Reshaping a nanobody against a mussel C-type lectin domain

The chemical problem here is to cover a helix that displays bulky aromatic and aliphatic side chains among polar ones, next to a short strand and its flanking loops. The target is a C-type lectin domain-containing protein from Mytilus, and the binder is a 124-residue nanobody. All structures and binding outcomes are computed, with no experiment behind them.

Target sequence: MLIDFRYPGTTETTFVNTLGADVLPKVTITCGSGWDQFMRSCYHFQFEPKMTWNAAKTDCHRKGGFLVKIDNTVENWFLKSFMIVDKNPSHVWIGAHHSVQESRFIWESDNTMLTYTDWNPGEPNNSQGQEDCVHMSSSITYKWNDIRCSHTFSFICEKH

Starting nanobody: QVQLVESGGGLVQAGGSLRLSCAASERIPSNGFMGWFRQAPGKEREFVAAIYGGVGIIDYADSVKGRFTISRDNNKNTISLQMNSLKPEDTAVYYCAAFAIRRRGPPYLFPLHWGQGTQVTVSS

Predicted starting complex, target first:
């Protein structure tokens, strides 16, 4: 079921006129087993096993998704909320990383620059040409921090 | 279907206080999530404060820490936002939001719900 953020609490509306023309029903997104829907996306929270950032990326791709791309404050709030209620993991990988080629942080899923962010104050700290990956940490209320990609953490996959 | 109704907004001078309330038309599970967001003209909606898991963890936007206090009364299906030391930059429409997460599958019990908003205007 797709829920339109602009009309909360509204279920899918089908429009059909008596002539049967030009009105299409909304496409319903069904996430499938192991995925939880929020808005127009599906999310898989992988608390165990923990993986390095690159292994987590590969695992999300194998599952038909990608490491989560966080586009706005409402999505960020949902992800924090889910983690706090469920397993409250200490560290969680997201799909942001420092691209050596672009000399900036980008989303691995689509190679776009970060626009919405929730960095812990003082982050990202300067890694001086080293590749860094982004995680959310429970010790800072799941704000974002850059860290070496070789750490093994829980992670979140997203798909459409 | 859950409806959220905000109240308590108004006009106040800088340094003043307001208390916002949000009432839900139906019971929200004690482990449900409720929070406050705000939107100033020409800006995107931003996070203000939330209570996670009903009783445990409280989170604030950096811009309001120390000035705003969120609280929840599960017996009355309400959350409140006490806003002290108000500044002109706090001027916005304040929205109450709520949802609950159902593990495995879609969140049928409480998808994301928004109130209609209440205006807060802080004059200098």
């Amino acid at each position: 079921m797709l829920i339109d953020f602009r009309y909360p609490g509204t279920t899918e509306t089908t429009f059909v006129n008596t002539l049967g023309a030009d009105v299409l029903p909304k496409v319903t997104i069904t996430c499938g087993s192991g995925w939880d829907q929020f808005m127009r996306s599906c999310y898989h929270f992988q608390f165990e096993p923990k993986m390095t950032w690159n292994a987590a990326k590969t695992d999300c791709h194998r599952k038909g998704g990608f490491l989560v791309k966080i586009d706005n404050t409402v999505e960020n709030w949902f992800l924090k909320s889910f983690m706090i209620v469920d397993k409250n993991p200490s560290h969680v990988w997201i799909g942001a990383h420092h691209s050596v080629q672009e000399s900036r942080f980008i989303w691995e899923s689509d190679n776009t620059m970060l626009t919405y962010t929730d960095w812990n104050p003082g982050e990202p700290n300067n890694s001086q040409g080293q590749e860094d990956c982004v995680h959310m940490s429970s010790s800072i209320t799941y704000k974002w921090n850059d860290i070496r990609c070789s750490h093994t953490f829980s992670f979140i996959c997203e798909k459409h | 279907q859950v409806q959220l109704v905000e109240s308590g907004g108004g006009l106040v001078q800088a340094g003043g206080s307001l208390r916002l309330s949000c009432a839900a038309s139906e019971r929200i599970p004690s482990n449900g999530f409720m929070g406050w967001f705000r939107q100033a003209p020409g800006k995107e909606r931003e996070f203000v404060a939330a209570i996670y898991g009903g009783v445990g963890i409280i989170d604030y936007a950096d811009s309001v820490k120390g000035r705003f206090t969120i609280s929840r009364d599960n017996n009355k299906n309400t959350i409140s936002l006490q806003m002290n030391s108000l500044k002109p930059e706090d001027t916005a429409v304040y929205y109450c939001a709520a949802f609950a997460i159902r593990r495995r599958g879609p969140p049928y019990l409480f998808p994301l719900h928004w109130g209609q908003g209440t205006q807060v205007t802080v004059s200098s």

Numbering runs sequentially along each chain, without an antibody scheme. Initially, binder Phe33, Tyr52 and Phe99, one from each CDR loop, lie along the target helix between Trp77 and Val85. Each design modifies the parent sequence, meaning the best so far. Changes come in groups and the modelled pose generally moves, so explanations are inferences.

1. The first design combines Y52F, R104L, G105R and P107V. Binder Tyr52 rests against target Trp77, Lys80, Ser81 and Ile84, while the other three make no lasting contact. This variant is predicted to bind less strongly. Phe52 keeps the same neighbours, and binder Arg105 and Val107 only graze the target. The missing hydroxyl may matter, but the contacts do not explain the loss.

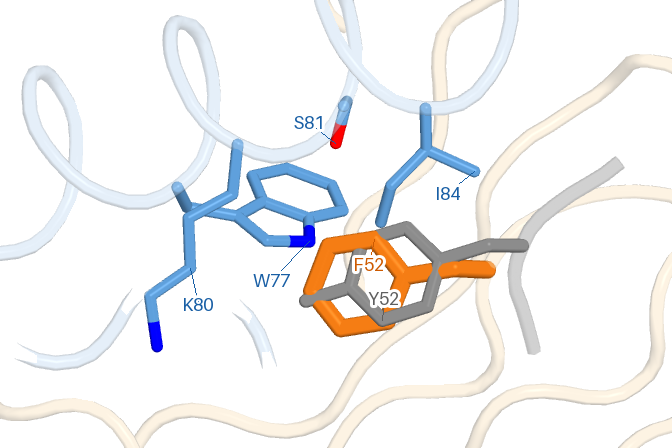
Y52F beside target Trp77, Lys80, Ser81 and Ile84, with the old side chain gray, the new one orange and target residues blue. Only one of the repeated predictions is pictured each time, with dashes for its possible hydrogen bonds; the discussion ignores those that don't recur across predictions.

2. A98V and R103Y alter CDR3, where Ala98 grazes target Trp77 and Arg103 forms a salt bridge with target Asp86. This form is predicted to grip about as tightly, and the parent sequence stays. Tyr103 only brushes target Asp36, while binder Tyr108 settles on target Phe38. The salt bridge seems dispensable, or the new packing offsets its loss.

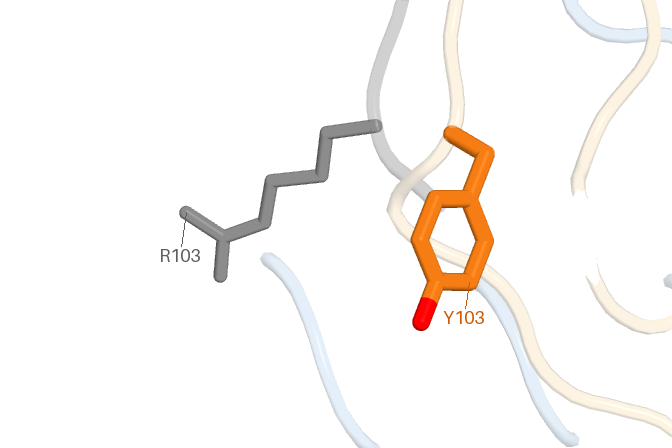
R103Y, with the old binder laid onto the new pose and no target residue near enough to draw.

3. G105F replaces a glycine with no stable contact, and L112R a leucine lying against target Phe5 and Phe38. Modelled in the complex, this variant is seemingly a far weaker binder. Phe105 finds no partner, Arg112 just reaches target Phe15, and binder Ala50 and Tyr52 leave target Trp77. Putting a charge where leucine met two aromatic rings is the likeliest cause.

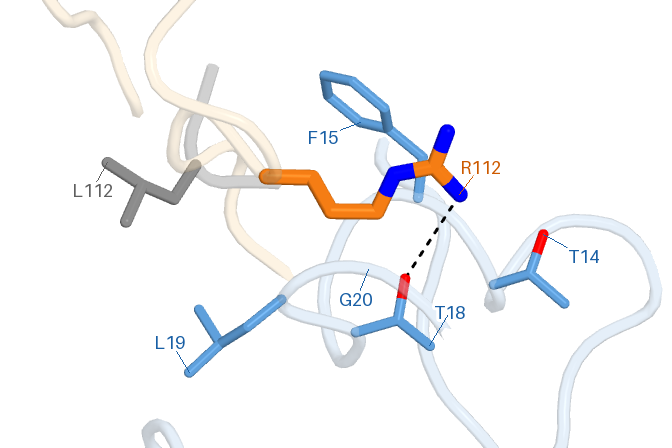
L112R near target Phe15, Thr18 and Leu19, with the old binder laid onto the new pose.

4. F33Y adds a hydroxyl to the ring covering target Ser81 and Val85, and Y108F removes one from a ring that grazes target Met1. Against the parent sequence, the pair is predicted to give a poorer binder. Tyr33 keeps both partners and Phe108 has none. Such small contact differences leave the result unexplained.

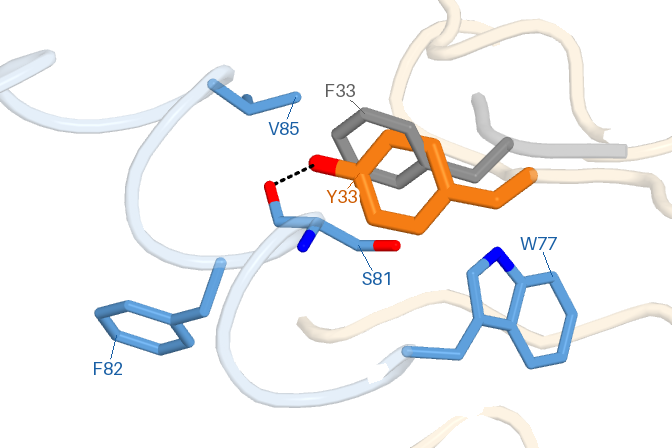
F33Y with target Trp77, Ser81, Phe82 and Val85.

5. G32L, V55T and Y108H put one change in each CDR. Of the old residues, only Tyr108 reaches the target, lightly, at Met1. With these present, the hold is expected to tighten, and this becomes the parent sequence. His108 hydrogen-bonds to target Asp36 and pairs backbone to backbone with target Gln37. Thr55 meets target Ile84, while Leu32 has no stable partner. Engaging the strand plausibly helps outweigh the loss of binder Arg103's salt bridge.

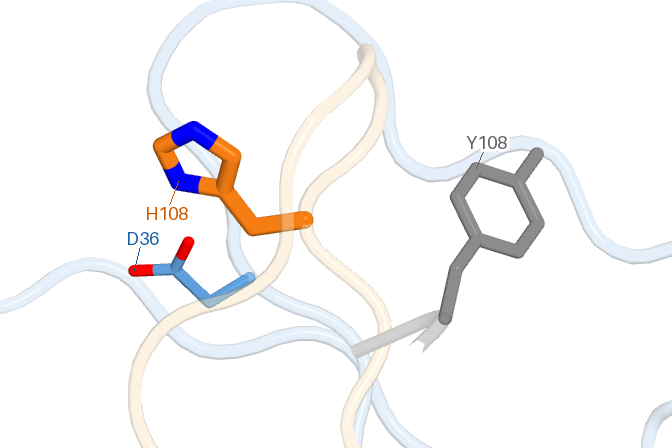
Y108H beside target Asp36, with the old binder laid onto the new pose.

6. F33H changes the ring over target Ser81 and Val85, and H113W a histidine without a lasting contact. The variant is predicted to bind about as strongly, and is not kept. His33 retains only target Ser81, and Trp113 stays unengaged. Binder Asp62 and Gln116 gain contacts as Tyr52 and Leu112 give some up, which may balance out.

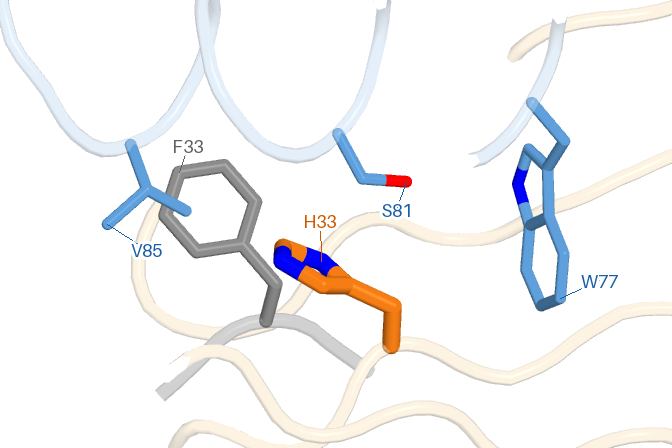
F33H with target Trp77, Ser81 and Val85.

7. Next are F99I and P111N. Binder Phe99 sits among target Phe38, Trp77, Phe78 and Ser81, and Pro111 brushes target Tyr7. This form is computed to grip more tightly and becomes the parent sequence. Ile99 keeps the aromatic partners, Asn111 has no stable contact, and binder Gln1, Val2 and Phe33 reach target Val16, Phe15 and Phe5, respectively. A smaller branched residue may fit the rings better, or losing proline may let CDR3 settle.

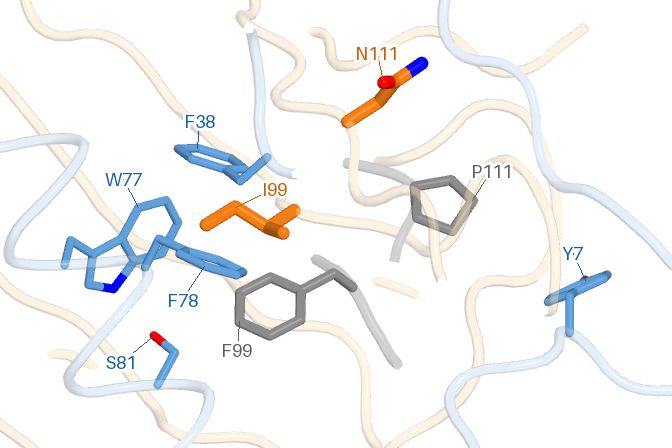
F99I and P111N with target Tyr7, Phe38, Trp77, Phe78 and Ser81.

8. I101L, H108F, L109M and H113Q all fall in CDR3. On the target, Ile101 contacts Phe5; His108 contacts Asp36 and Gln37; Leu109 contacts Val27, Ile29 and Gln37; and His113 contacts Phe15. The modelled variant seems no different as a binder, so the parent sequence stands. Phe108 preserves the backbone hydrogen bonds, which apparently do not require histidine. Contacts thin at the other three positions, suggesting that those outlying interactions contribute little.

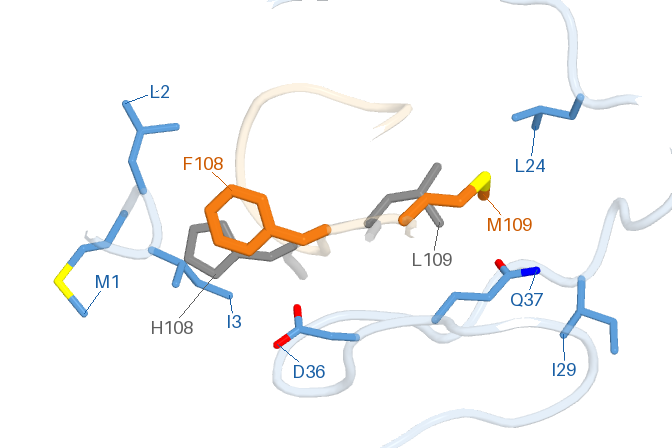
H108F and L109M with target residues including Ile3, Ile29, Asp36 and Gln37.

9. This design carries F33W, Y52L, A100S and H113T. Binder Phe33 and Tyr52 cover the target helix, while Ala100 and His113 both meet target Phe15. The set is predicted to give a far poorer binder than the parent sequence. Trp33 keeps only target Trp77 and Ser81, Leu52 skims the helix, and Ser100 and Thr113 disengage. Reduced helix coverage is a likely contributor.

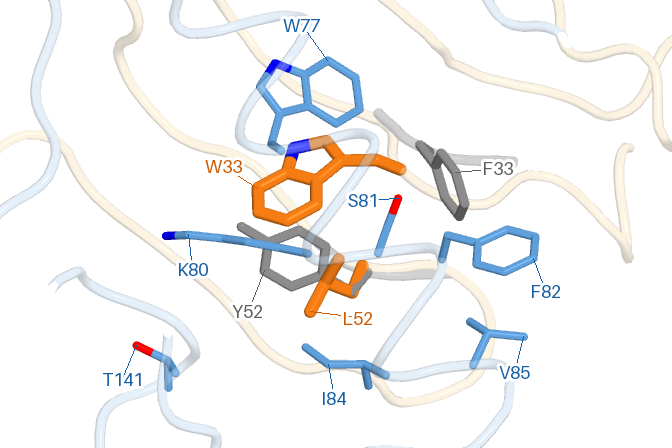
F33W and Y52L with target residues including Trp77, Ser81, Ile84 and Val85.

10. N31H, G35M, Y52A and P107N come together. Asn31 touches target Phe5, Gly35 grazes target Trp77, Tyr52 spans the helix, and Pro107 meets target Cys31. With these changes, the hold is expected to loosen greatly. His31 disengages and Ala52 retains only target Trp77, although Met35 reaches the helix and Asn107 hydrogen-bonds to the backbone of target Gly32, Gly34 and Trp35. Those gains apparently cannot replace the tyrosine ring, or methionine may itself disturb the fit.

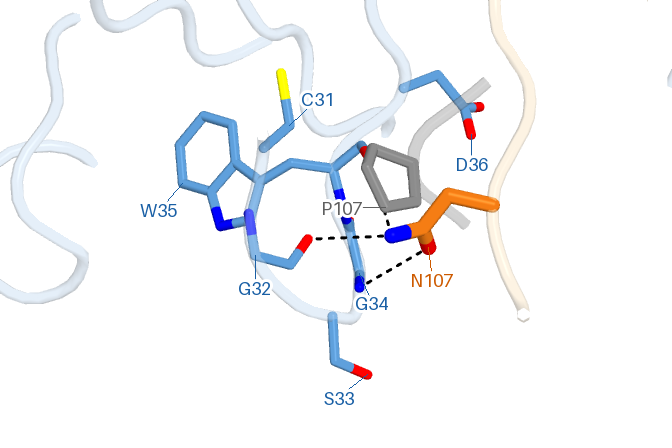
P107N beside target Cys31 through Asp36, with the old binder laid onto the new pose.

11. The changes are A50I, Y52Q, I99F and H108N. Binder Ala50, Tyr52 and Ile99 surround target Trp77, and His108 pairs with the strand. This variant is computed to bind much less strongly. Ile50 stays on target Trp77, but Gln52 and Phe99 lose it, and Asn108 leaves the strand for target Phe5. Weakening both regions together could explain the size of the drop.

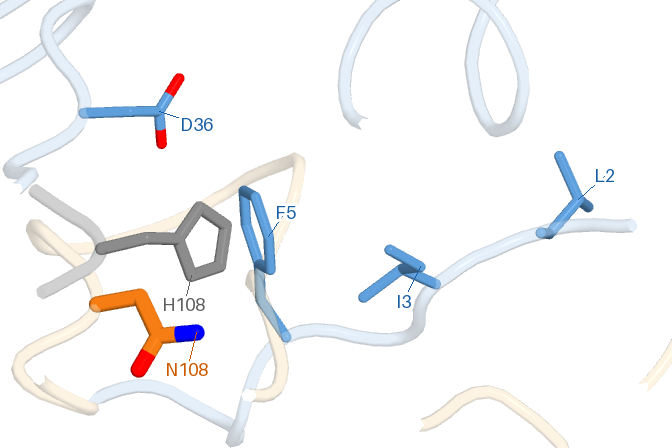
H108N with target Leu2, Ile3, Phe5 and Asp36.

12. F33A and M34R alter CDR1, and P106T and P107G alter CDR3. Phe33 contacts target Phe5 and much of the helix, Met34 grazes target Trp77, Pro106 is unengaged, and Pro107 meets target Cys31. This form is predicted to grip more tightly and becomes the parent sequence. Ala33 keeps target Trp77, and binder Leu32 now lies on target Ser81, Phe82 and Val85, seemingly taking over from the ring. Thr106 hydrogen-bonds to target Ser33 and pairs backbones with target Gly34, perhaps helped by removal of the prolines. Binder Arg34 and Gly107 make only glancing contact.

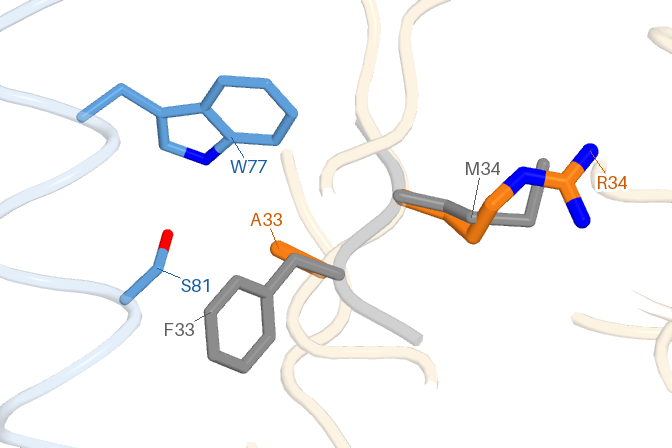
F33A and M34R near target Trp77 and Ser81, with the old binder laid onto the new pose.

13. L32A, A33K and I99Y all face the helix. Leu32 covers target Phe78, Ser81, Phe82 and Val85, Ala33 meets target Trp77, and Ile99 sits among target Phe38, Trp77 and Phe78. In the modelled complex, this looks a far weaker binder. Ala32 loses contact, Lys33 moves to target Val85, and Tyr99 gives up target Phe38 while hydrogen-bonding to the helix. The new bonds probably cannot repay the lost nonpolar packing.

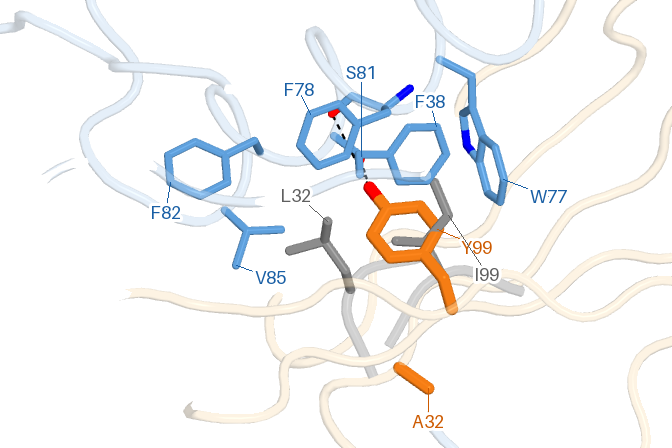
I99Y and L32A with target Phe38, Trp77, Phe78, Ser81, Phe82 and Val85.

14. A33S, Y52R and I99F change three neighbours of target Trp77, while F110Y changes a residue that lies on target Asp36, Phe78 and Phe82 and pairs backbones with Gln37. The prediction is a far poorer binder than the parent sequence. No reliable arrangement of the complex emerges, so new contacts cannot be read. Earlier designs make positions 52 and 99 reasonable suspects.

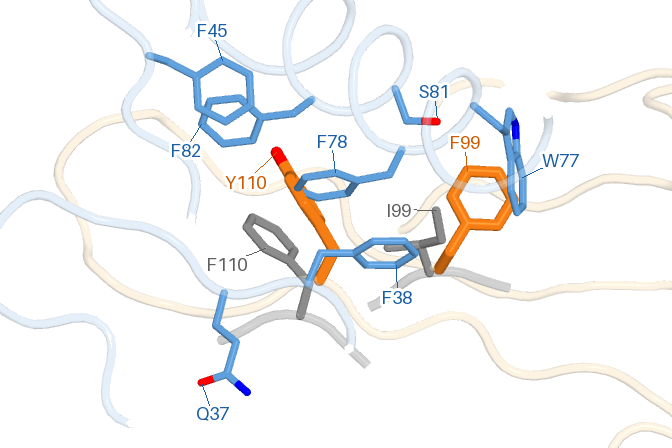
F110Y and I99F, laid onto the earlier design's pose, near target Gln37, Phe38, Trp77, Phe78 and Phe82.

15. This design has G35L, Y52W, G53R and L109S. The two glycines brush target Trp77 and Val85, respectively, Tyr52 spans the helix, and Leu109 rests on target Gln37. With these present, the computed hold loosens sharply. Leu35 and Trp52 both meet target Trp77, and Trp52 hydrogen-bonds to target Ser81 but loses Lys80. Arg53 and Ser109 have no stable partners. Added bulk may displace binder Leu32, Ala33 and Ile57, which all lose helix contacts.

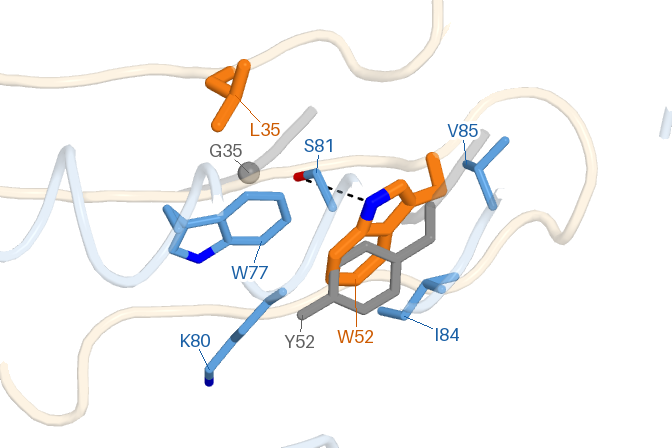
Y52W and G35L with target Trp77, Lys80, Ser81, Ile84 and Val85.

16. G35L and A97E enlarge two small residues beside target Trp77, and L112I reshapes a side chain lying on target Phe38 and Met39. The variant is expected to bind far less strongly. It cannot be placed on the target with confidence, so contacts offer no explanation. Crowding the tryptophan and burying a carboxylate beside it are both plausible penalties.

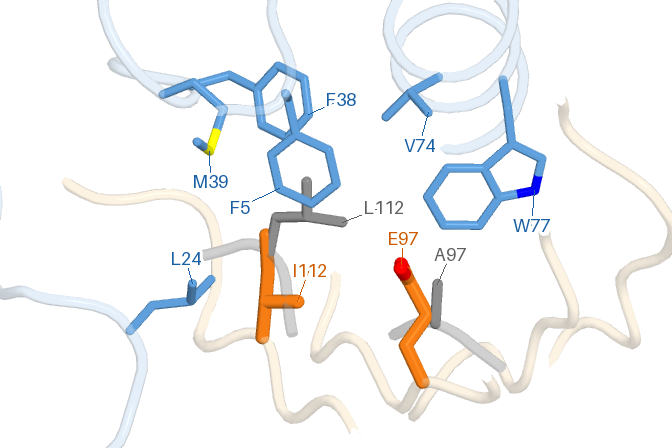
L112I and A97E with target residues including Phe38, Met39, Val74 and Trp77.

17. H108N and F110V change two residues that touch target Asp36 and pair backbones with target Gln37; Phe110 also meets target Phe78 and Phe82. This form is predicted to grip about as tightly, and the parent sequence stays. Asn108 hydrogen-bonds to target Asp36, and Val110 lies against target Phe38 and Phe78. Both keep the backbone pairing, which may explain the tolerance.

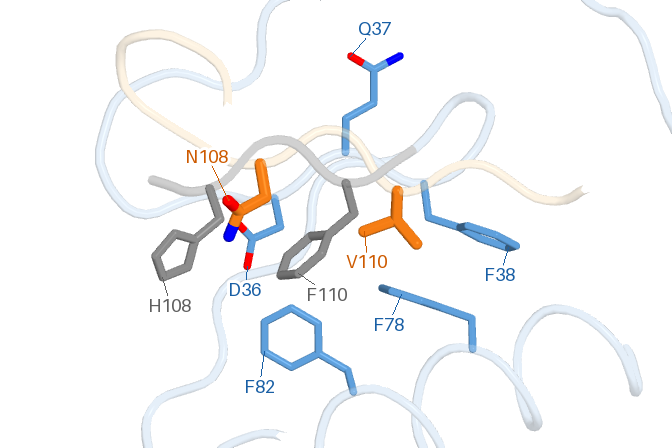
F110V and H108N with target Asp36, Gln37, Phe38, Phe78 and Phe82.

The best overall is design 12, which carries G32L, F33A, M34R, V55T, F99I, P106T, P107G, Y108H and P111N. It is predicted to bind far better than the starting nanobody, with a confidently modelled interface.

Final sequence: QVQLVESGGGLVQAGGSLRLSCAASERIPSNLARGWFRQAPGKEREFVAAIYGGTGIIDYADSVKGRFTISRDNNKNTISLQMNSLKPEDTAVYYCAAIAIRRRGTGHLFNLHWGQGTQVTVSS

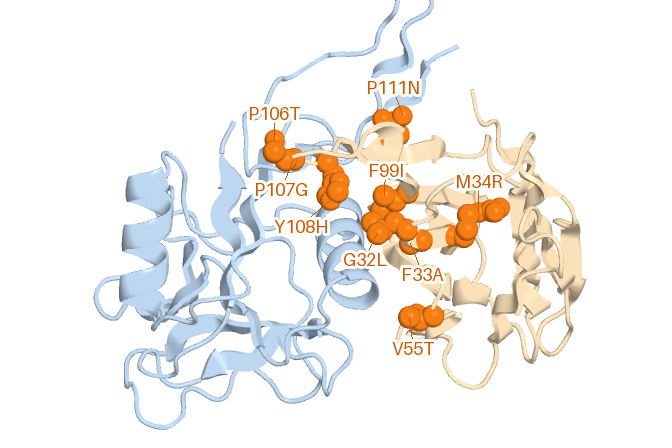
The whole final complex, with the target pale blue, the binder pale orange and side chains that differ from the start as orange spheres.

The predictions favor a close, largely nonpolar fit around target Trp77, lined by binder Ala33, Ala50 and Ala97 together with framework Phe37 and Phe47. They favor aliphatic side chains at binder 32 and 99, with leucine over target Phe82 and Val85 and isoleucine among target Phe38, Trp77 and Phe78. Tyrosine is preferred at 52, since every design replacing it fares worse, although no change is tested alone. At the rim, binder Asp59 and Asp62 form salt bridges with target Lys80 and Lys143.

They also favor a CDR3 whose backbone pairs with the target, position 106 with Gly34 and positions 108 and 110 with Gln37. Side chains seem freer here: histidine, phenylalanine or asparagine can serve at 108, and phenylalanine or valine at 110, provided the pairing survives. The changes to avoid, judging from the groups in which they appear, are bulk at binder 35, a return to an aromatic ring at 99, trimming Leu32 once it covers the helix, and charge at 97 or 112.